The target was a MoaD/ThiS family protein from Chloroflexota.

Target sequence: MRVELRLHGGLRELLPAAARGRGELELVPGAAVADLLAQLGVQRKVVVACNDAEVPATHALQDGDKIAIFSAVSGGQI

Starting binder sequence: QSAAERERIFREALNIGLIALRHMRRGGMSEEQFFREFVEFFSDPDDPEYQRIWREVWREVRRIARAA

The predicted pose of the binder on its target:
């Protein structure tokens, strides 16, 4: 299963610089957002949008989903 | 690409920006700081077309925030 990624802000560092925060990620069929975040190595609070809608970490992913990720702020940075 | 494609990209970015506005308000970040950093945070400096779209999104999100 493959999903399209768009990483914003400092999260762009999780991908090669040439990718400019954009890429694709291969996931095990049946993977959820939590599995995606673990595979990317995300270790901070983030907001995840799947196909233009905010989703929880338990949200099941489908092939071809468009995933945007940005930092969750708590009185700090975005 | 097409006008339809650009409109689709704009709507997607607008949805992301509005989600971010809600999280800014819940997290207590100042609105001034949020909008000062908005375009740089979401756009890509190496993609001027994408940056222009995010400036348009910035205008719309700010307008919506003030109307509320």
């Amino acid at each position: 299963m493959r999903v399209e990624l768009r990483l914003h802000g400092g999260l762009r560092e999780l991908l090669p610089a040439a990718a400019r925060g954009r890429g694709e990620l291969e996931l095990v069929p049946g993977a959820a957002v939590a599995d995606l975040l673990a595979q990317l190595g995300v270790q901070r609070k983030v907001v995840v949008a799947c196909n233009d809608a905010e989703v929880p970490a338990t949200h099941a992913l489908q092939d071809g989903d468009k995933i945007a990720i940005f930092s969750a702020v708590s009185g700090g940075q975005i | 690409q097409s006008a339809a494609e650009r409109e689709r990209i704009f709507r997607e970015a607008l949805n992301i920006g509005l989600i971010a506005l809600r999280h800014m308000r819940r997290g207590g970040m100042s609105e001034e700081q949020f909008f000062r950093e908005f375009v740089e945070f979401f756009s890509d400096p190496d993609d001027p077309e994408y940056q222009r779209i995010w400036r348009e999104v910035w205008r719309e999100v700010r307008r919506i925030a003030r109307a509320a």

All structures and binding changes were computed rather than measured, and reflect how a structure prediction model judged each variant's interface.

The first design combined I16->F and G27->N in binder helix 1, and predicted affinity decreased sharply. I16 had rested against target A68 and F70, while G27 had no consistent partner. The variant could not be placed reliably. A phenyl ring may have been too bulky at position 16, though the two substitutions were not separated.

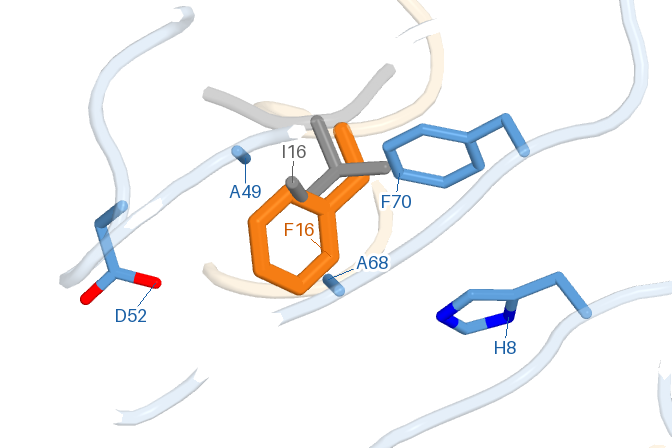
Binder I16->F, with the old side chain gray, the new one orange, and target H8, A49, D52, A68 and F70 blue. Dashes in these pictures mark polar contacts in a single prediction; the discussion ignores those that don't recur across predictions.

F42->V with D44->S, in the binder loop after helix 2, was predicted to destabilize the complex. F42 had met target F70, and D44 had only grazed target R20. No dependable pose emerged, but loss of the contact between aromatic rings was a plausible cause.

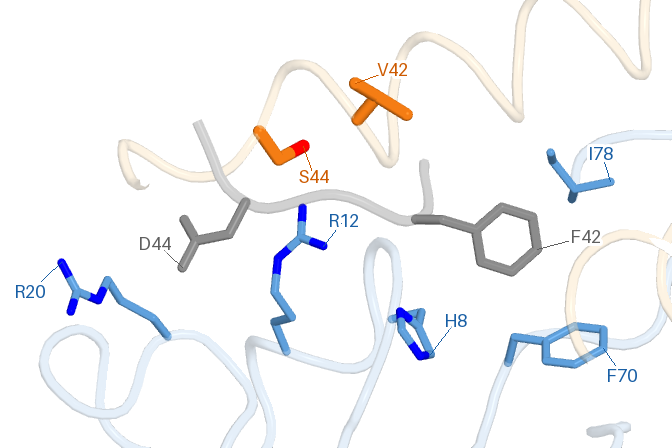
F42->V and D44->S overlaid on the parent pose, with target H8, R12, R20, F70 and I78.

I16->L alone was predicted to be damaging, and left the binding mode uncertain. Leucine matches isoleucine in size and hydrophobicity but branches farther from the backbone, so the fit against target A68 and F70 appeared to depend on shape.

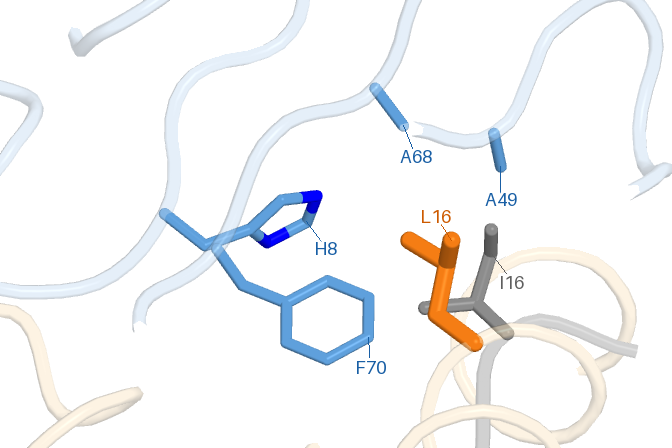
I16->L beside target H8, A49, A68 and F70.

With I19->V and H23->R in helix 1, predicted affinity was much lower. I19 had touched target F70, while H23 had lain against target V47 and E54 and hydrogen-bonded to the latter. The variant had no trustworthy placement. Arginine complements glutamate in charge but may have been too long to reproduce the histidine's fit.

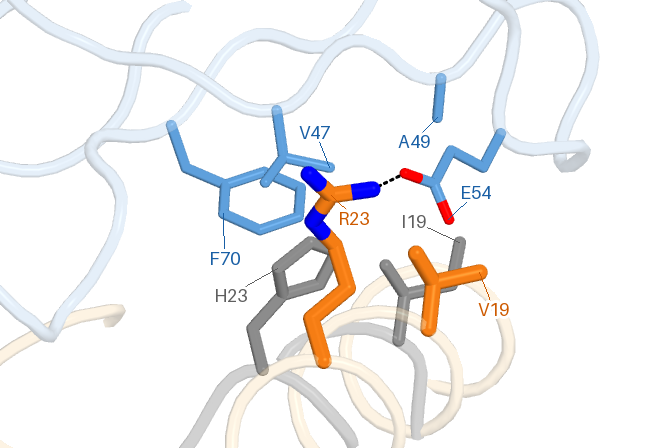
I19->V and H23->R with target V47, A49, E54 and F70.

Pairing F42->V with D44->Q lowered predicted affinity, and the pose was unresolved. Glutamine and serine at position 44 had now given similar results, which cast suspicion on the shared removal of the binder's ring from target F70.

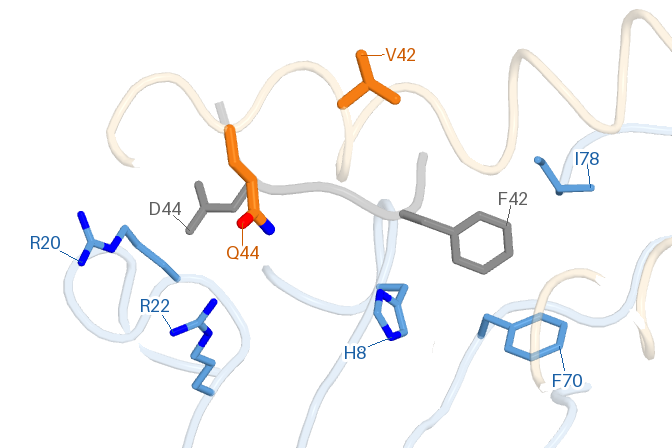
F42->V and D44->Q overlaid on the parent pose, with target H8, R20, R22, F70 and I78.

On its own, F42->I was predicted to destabilize the complex. Its new contacts could not be assigned, but a branched hydrophobic side chain seemed a poor replacement for a broad, flat ring against target F70.

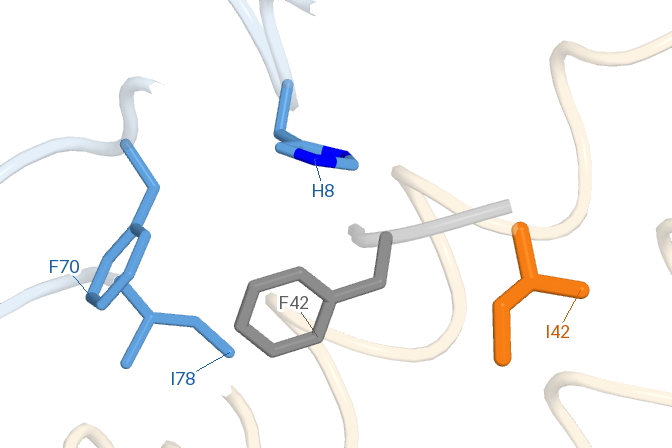
F42->I overlaid on the parent pose, near target H8, F70 and I78.

R8->D in helix 1 increased predicted affinity. Neither residue made a persistent contact with the target, so direct contacts did not explain the gain. A more negative binder might have suited target R6, R12, R20 and R22 at longer range. This design became the parent sequence, on which subsequent substitutions were made.

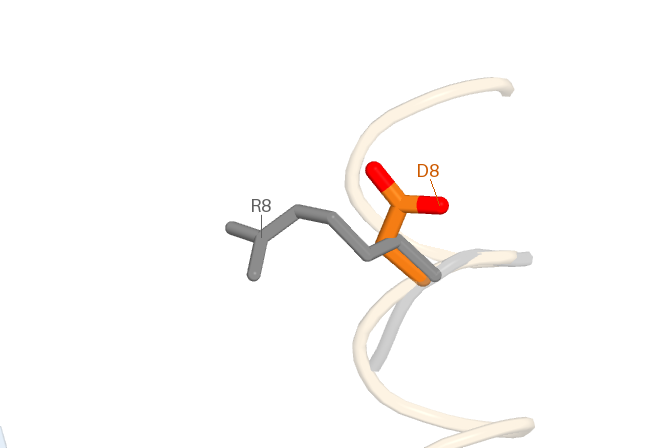
R8->D with the old binder overlaid on the new pose and no target residue close enough to draw.

F41->I in helix 2 was predicted to be tolerated, with essentially no change. F41 had leaned on target S71, V73 and I78, whereas isoleucine only brushed H8, G9, S71 and V73. Binder I19 gained contact with target D52 and binder R26 formed a salt bridge to target E54, while binder N15 lost its hydrogen bond to the D52 backbone. These changes may have cancelled out, and the parent sequence was kept.

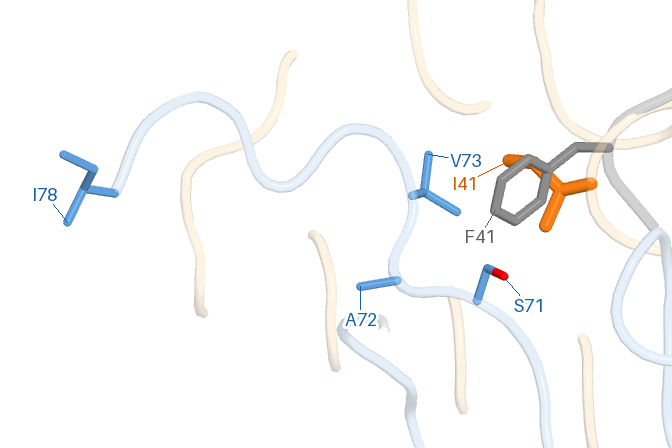
F41->I beside target S71, A72, V73 and I78.

The loop substitution S43->G was predicted to be severely damaging. Serine had made only a glancing contact with target G9, too little to explain the result. Glycine may have loosened the loop carrying binder F42, consistent with the lack of a well-defined pose.

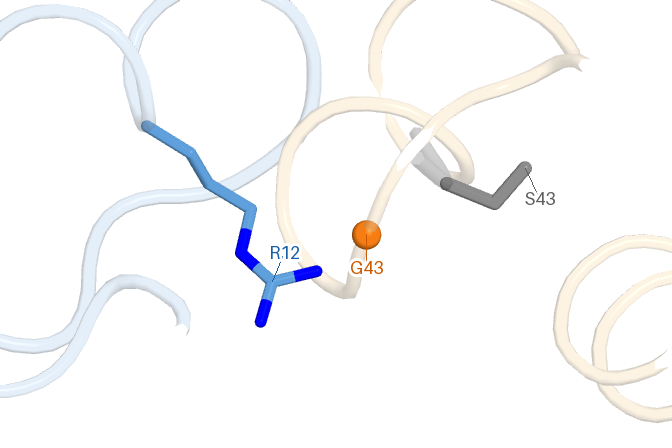
S43->G overlaid on the parent pose, with target R12.

Predicted affinity fell steeply with I16->R in helix 1 and E49->R in helix 3. In the parent sequence, I16 nestled among target H8, A68 and F70, and E49 skimmed target R20. The variant found no reliable arrangement. Burying a charge at position 16, or repelling R20, could each have contributed.

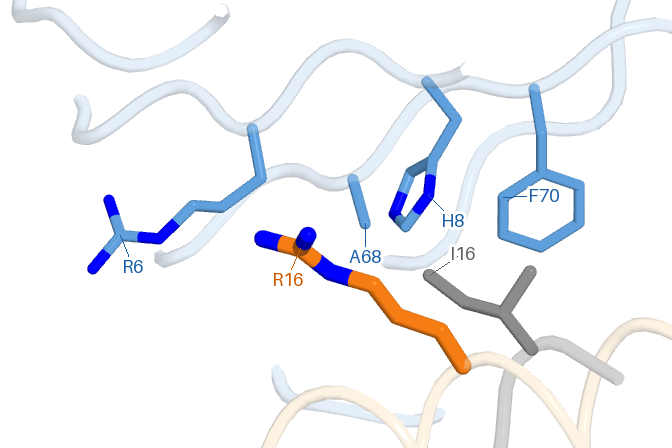
I16->R with target R6, H8, A68 and F70.

E12->L and I16->Y, both in helix 1, were predicted to destabilize the complex greatly. E12 had formed salt bridges with target R6 and R22, which leucine cannot make, and tyrosine may have crowded the site at target H8, A68 and F70. The pose was uncertain, and neither substitution could be blamed alone.

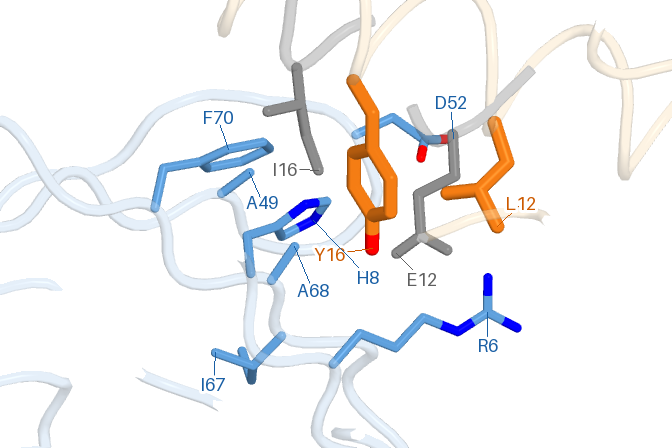
E12->L and I16->Y among target residues including R6, H8, A68 and F70.

I19->V with G27->E in helix 1 was predicted to be advantageous. V19 kept the contacts with target E54 and F70 and added A49, while position 27 still had no regular partner. Binder N15 exchanged its hydrogen bond to the backbone of target D52 for one to the side chain. Binder R26 gained a salt bridge to target E54, and binder F42 reached target H8, although binder M29 left target V73 and S74. The smaller valine may have let the helix seat better, but its effect was not isolated. Both substitutions entered the parent sequence.

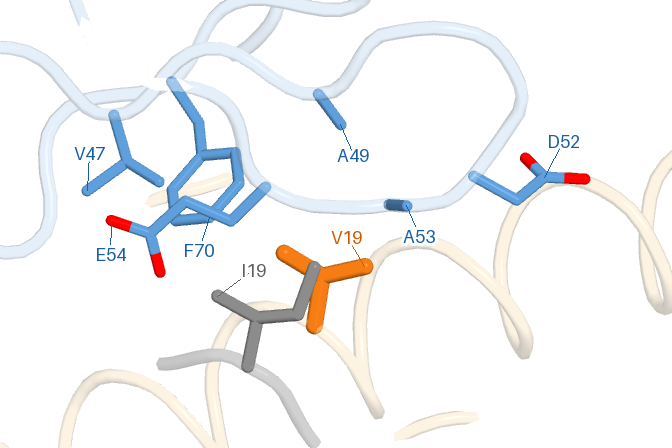
I19->V with target V47, A49, D52, A53, E54 and F70.

The loop design D44->N plus D47->E had far lower predicted affinity. Both aspartates had formed salt bridges with target R12, and D47 another with target R20. No credible pose remained. One substitution removed a charge and the other moved one outward, so either charge or reach could have mattered.

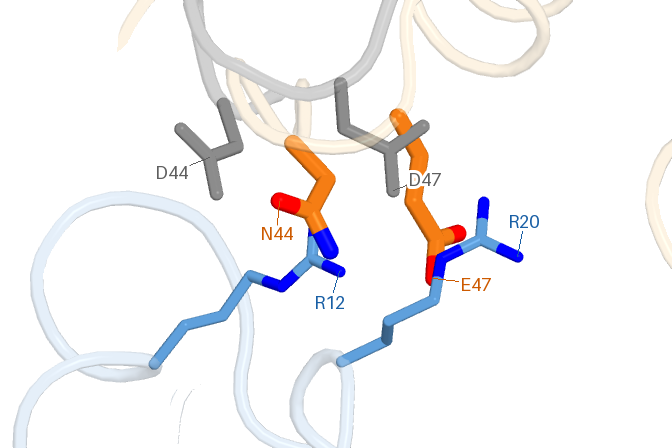
D44->N and D47->E overlaid on the parent pose, with target R12 and R20.

H23->Q and R26->N in helix 1 were predicted to be highly damaging. Both original residues had held target E54, H23 by a hydrogen bond and R26 by a salt bridge, and H23 had also covered target V47. The new contacts were indeterminate, but two neutral amides probably could not replace this arrangement around the carboxylate.

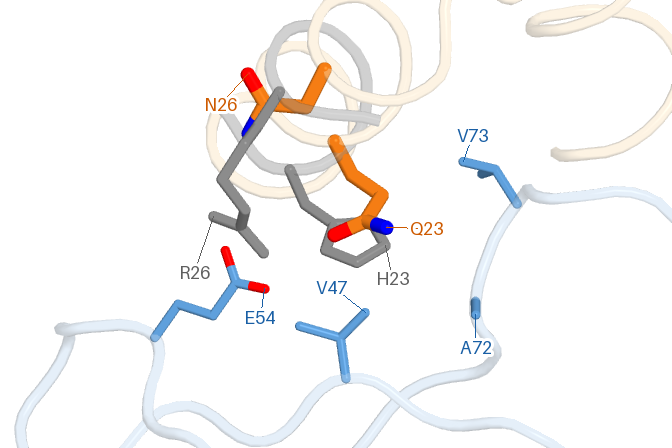
H23->Q and R26->N near target V47, E54, A72 and V73.

E37->Y with F41->I in helix 2 was predicted to stabilize the complex. E37 had lightly touched target V73, S74 and G75, while Y37 had no lasting contact. Position 41 switched from target A72 and V73 to F70, and binder V19 added target D52. Closer packing around F70 may have helped. Since F41->I had been neutral earlier, the gain may have required Y37 or the intervening substitutions. Both changes were carried into the parent sequence.

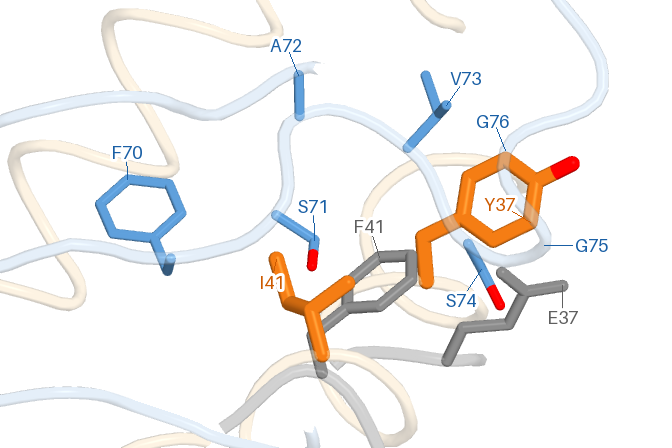
E37->Y and F41->I beside the target segment from F70 to G76.

R25->K in helix 1 and M29->L in the following loop decreased predicted affinity greatly. Neither position had steadily engaged the target in the parent sequence, and afterward only L29 grazed target V73. Binder H23 lost its hydrogen bond to target E54, instead contacting target A72 and bonding to the V73 backbone. Binder E27 also met V73, while binder V19 lost target D52 and E54. The helix appeared to have traded its hold on the acidic patch for less useful contacts.

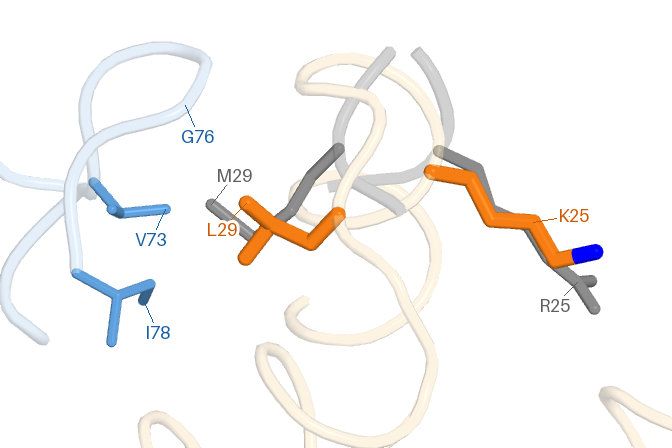
R25->K and M29->L with target V73, G76 and I78.

R6->V in binder helix 1 and D47->E in the loop were predicted to destabilize the complex strongly. Position 6 made no sustained contact either way. D47 had formed a salt bridge with target R12, whereas E47 scarcely reached target R20. Binder H23 again left target E54 for A72 and the V73 backbone, binder V19 lost target D52, and binder Y37 gained target F70. Both designs containing E47 fared badly, suggesting that the shorter aspartate fitted better, although D47->E was never tried alone.

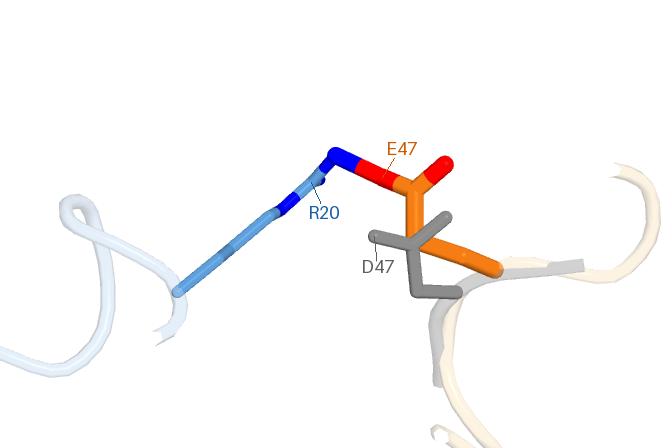
D47->E with the old binder overlaid on the new pose, near target R20.

The best design carried R8->D, I19->V, G27->E, E37->Y and F41->I, and its predicted affinity was much higher than that of the starting binder, with a confidently modelled interface.

Final binder sequence: QSAAEREDIFREALNIGLVALRHMRREGMSEEQFFRYFVEIFSDPDDPEYQRIWREVWREVRRIARAA

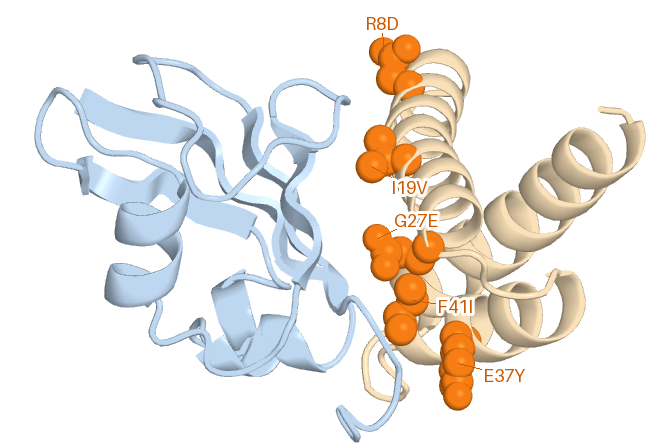
The final complex, with the target pale blue, the binder pale orange and side chains that differ from the start as orange spheres.

Overall, the predictions favored a hydrophobic cluster around target F70, made of binder I16, V19, A20, I41 and F42. Isoleucine suited position 16 and an aromatic ring suited position 42, while compact branched side chains served at 19 and 41. Polar contacts flanked this cluster. On one side, binder N15 hydrogen-bonded to target D52, and binder H23 and R26 held target E54. On the other, binder D44 and D47 paired with target R12. Binder Y50 and W54, never varied, engaged target H8. Away from the interface, aspartate was favored over arginine at binder position 8.

The predictions disfavored reshaping I16, replacing F42 with an aliphatic residue and putting glycine at position 43. On the less direct evidence of paired substitutions, they also argued against bulky or charged residues at 16, altering the loop aspartates, and changes that drew H23 away from target E54.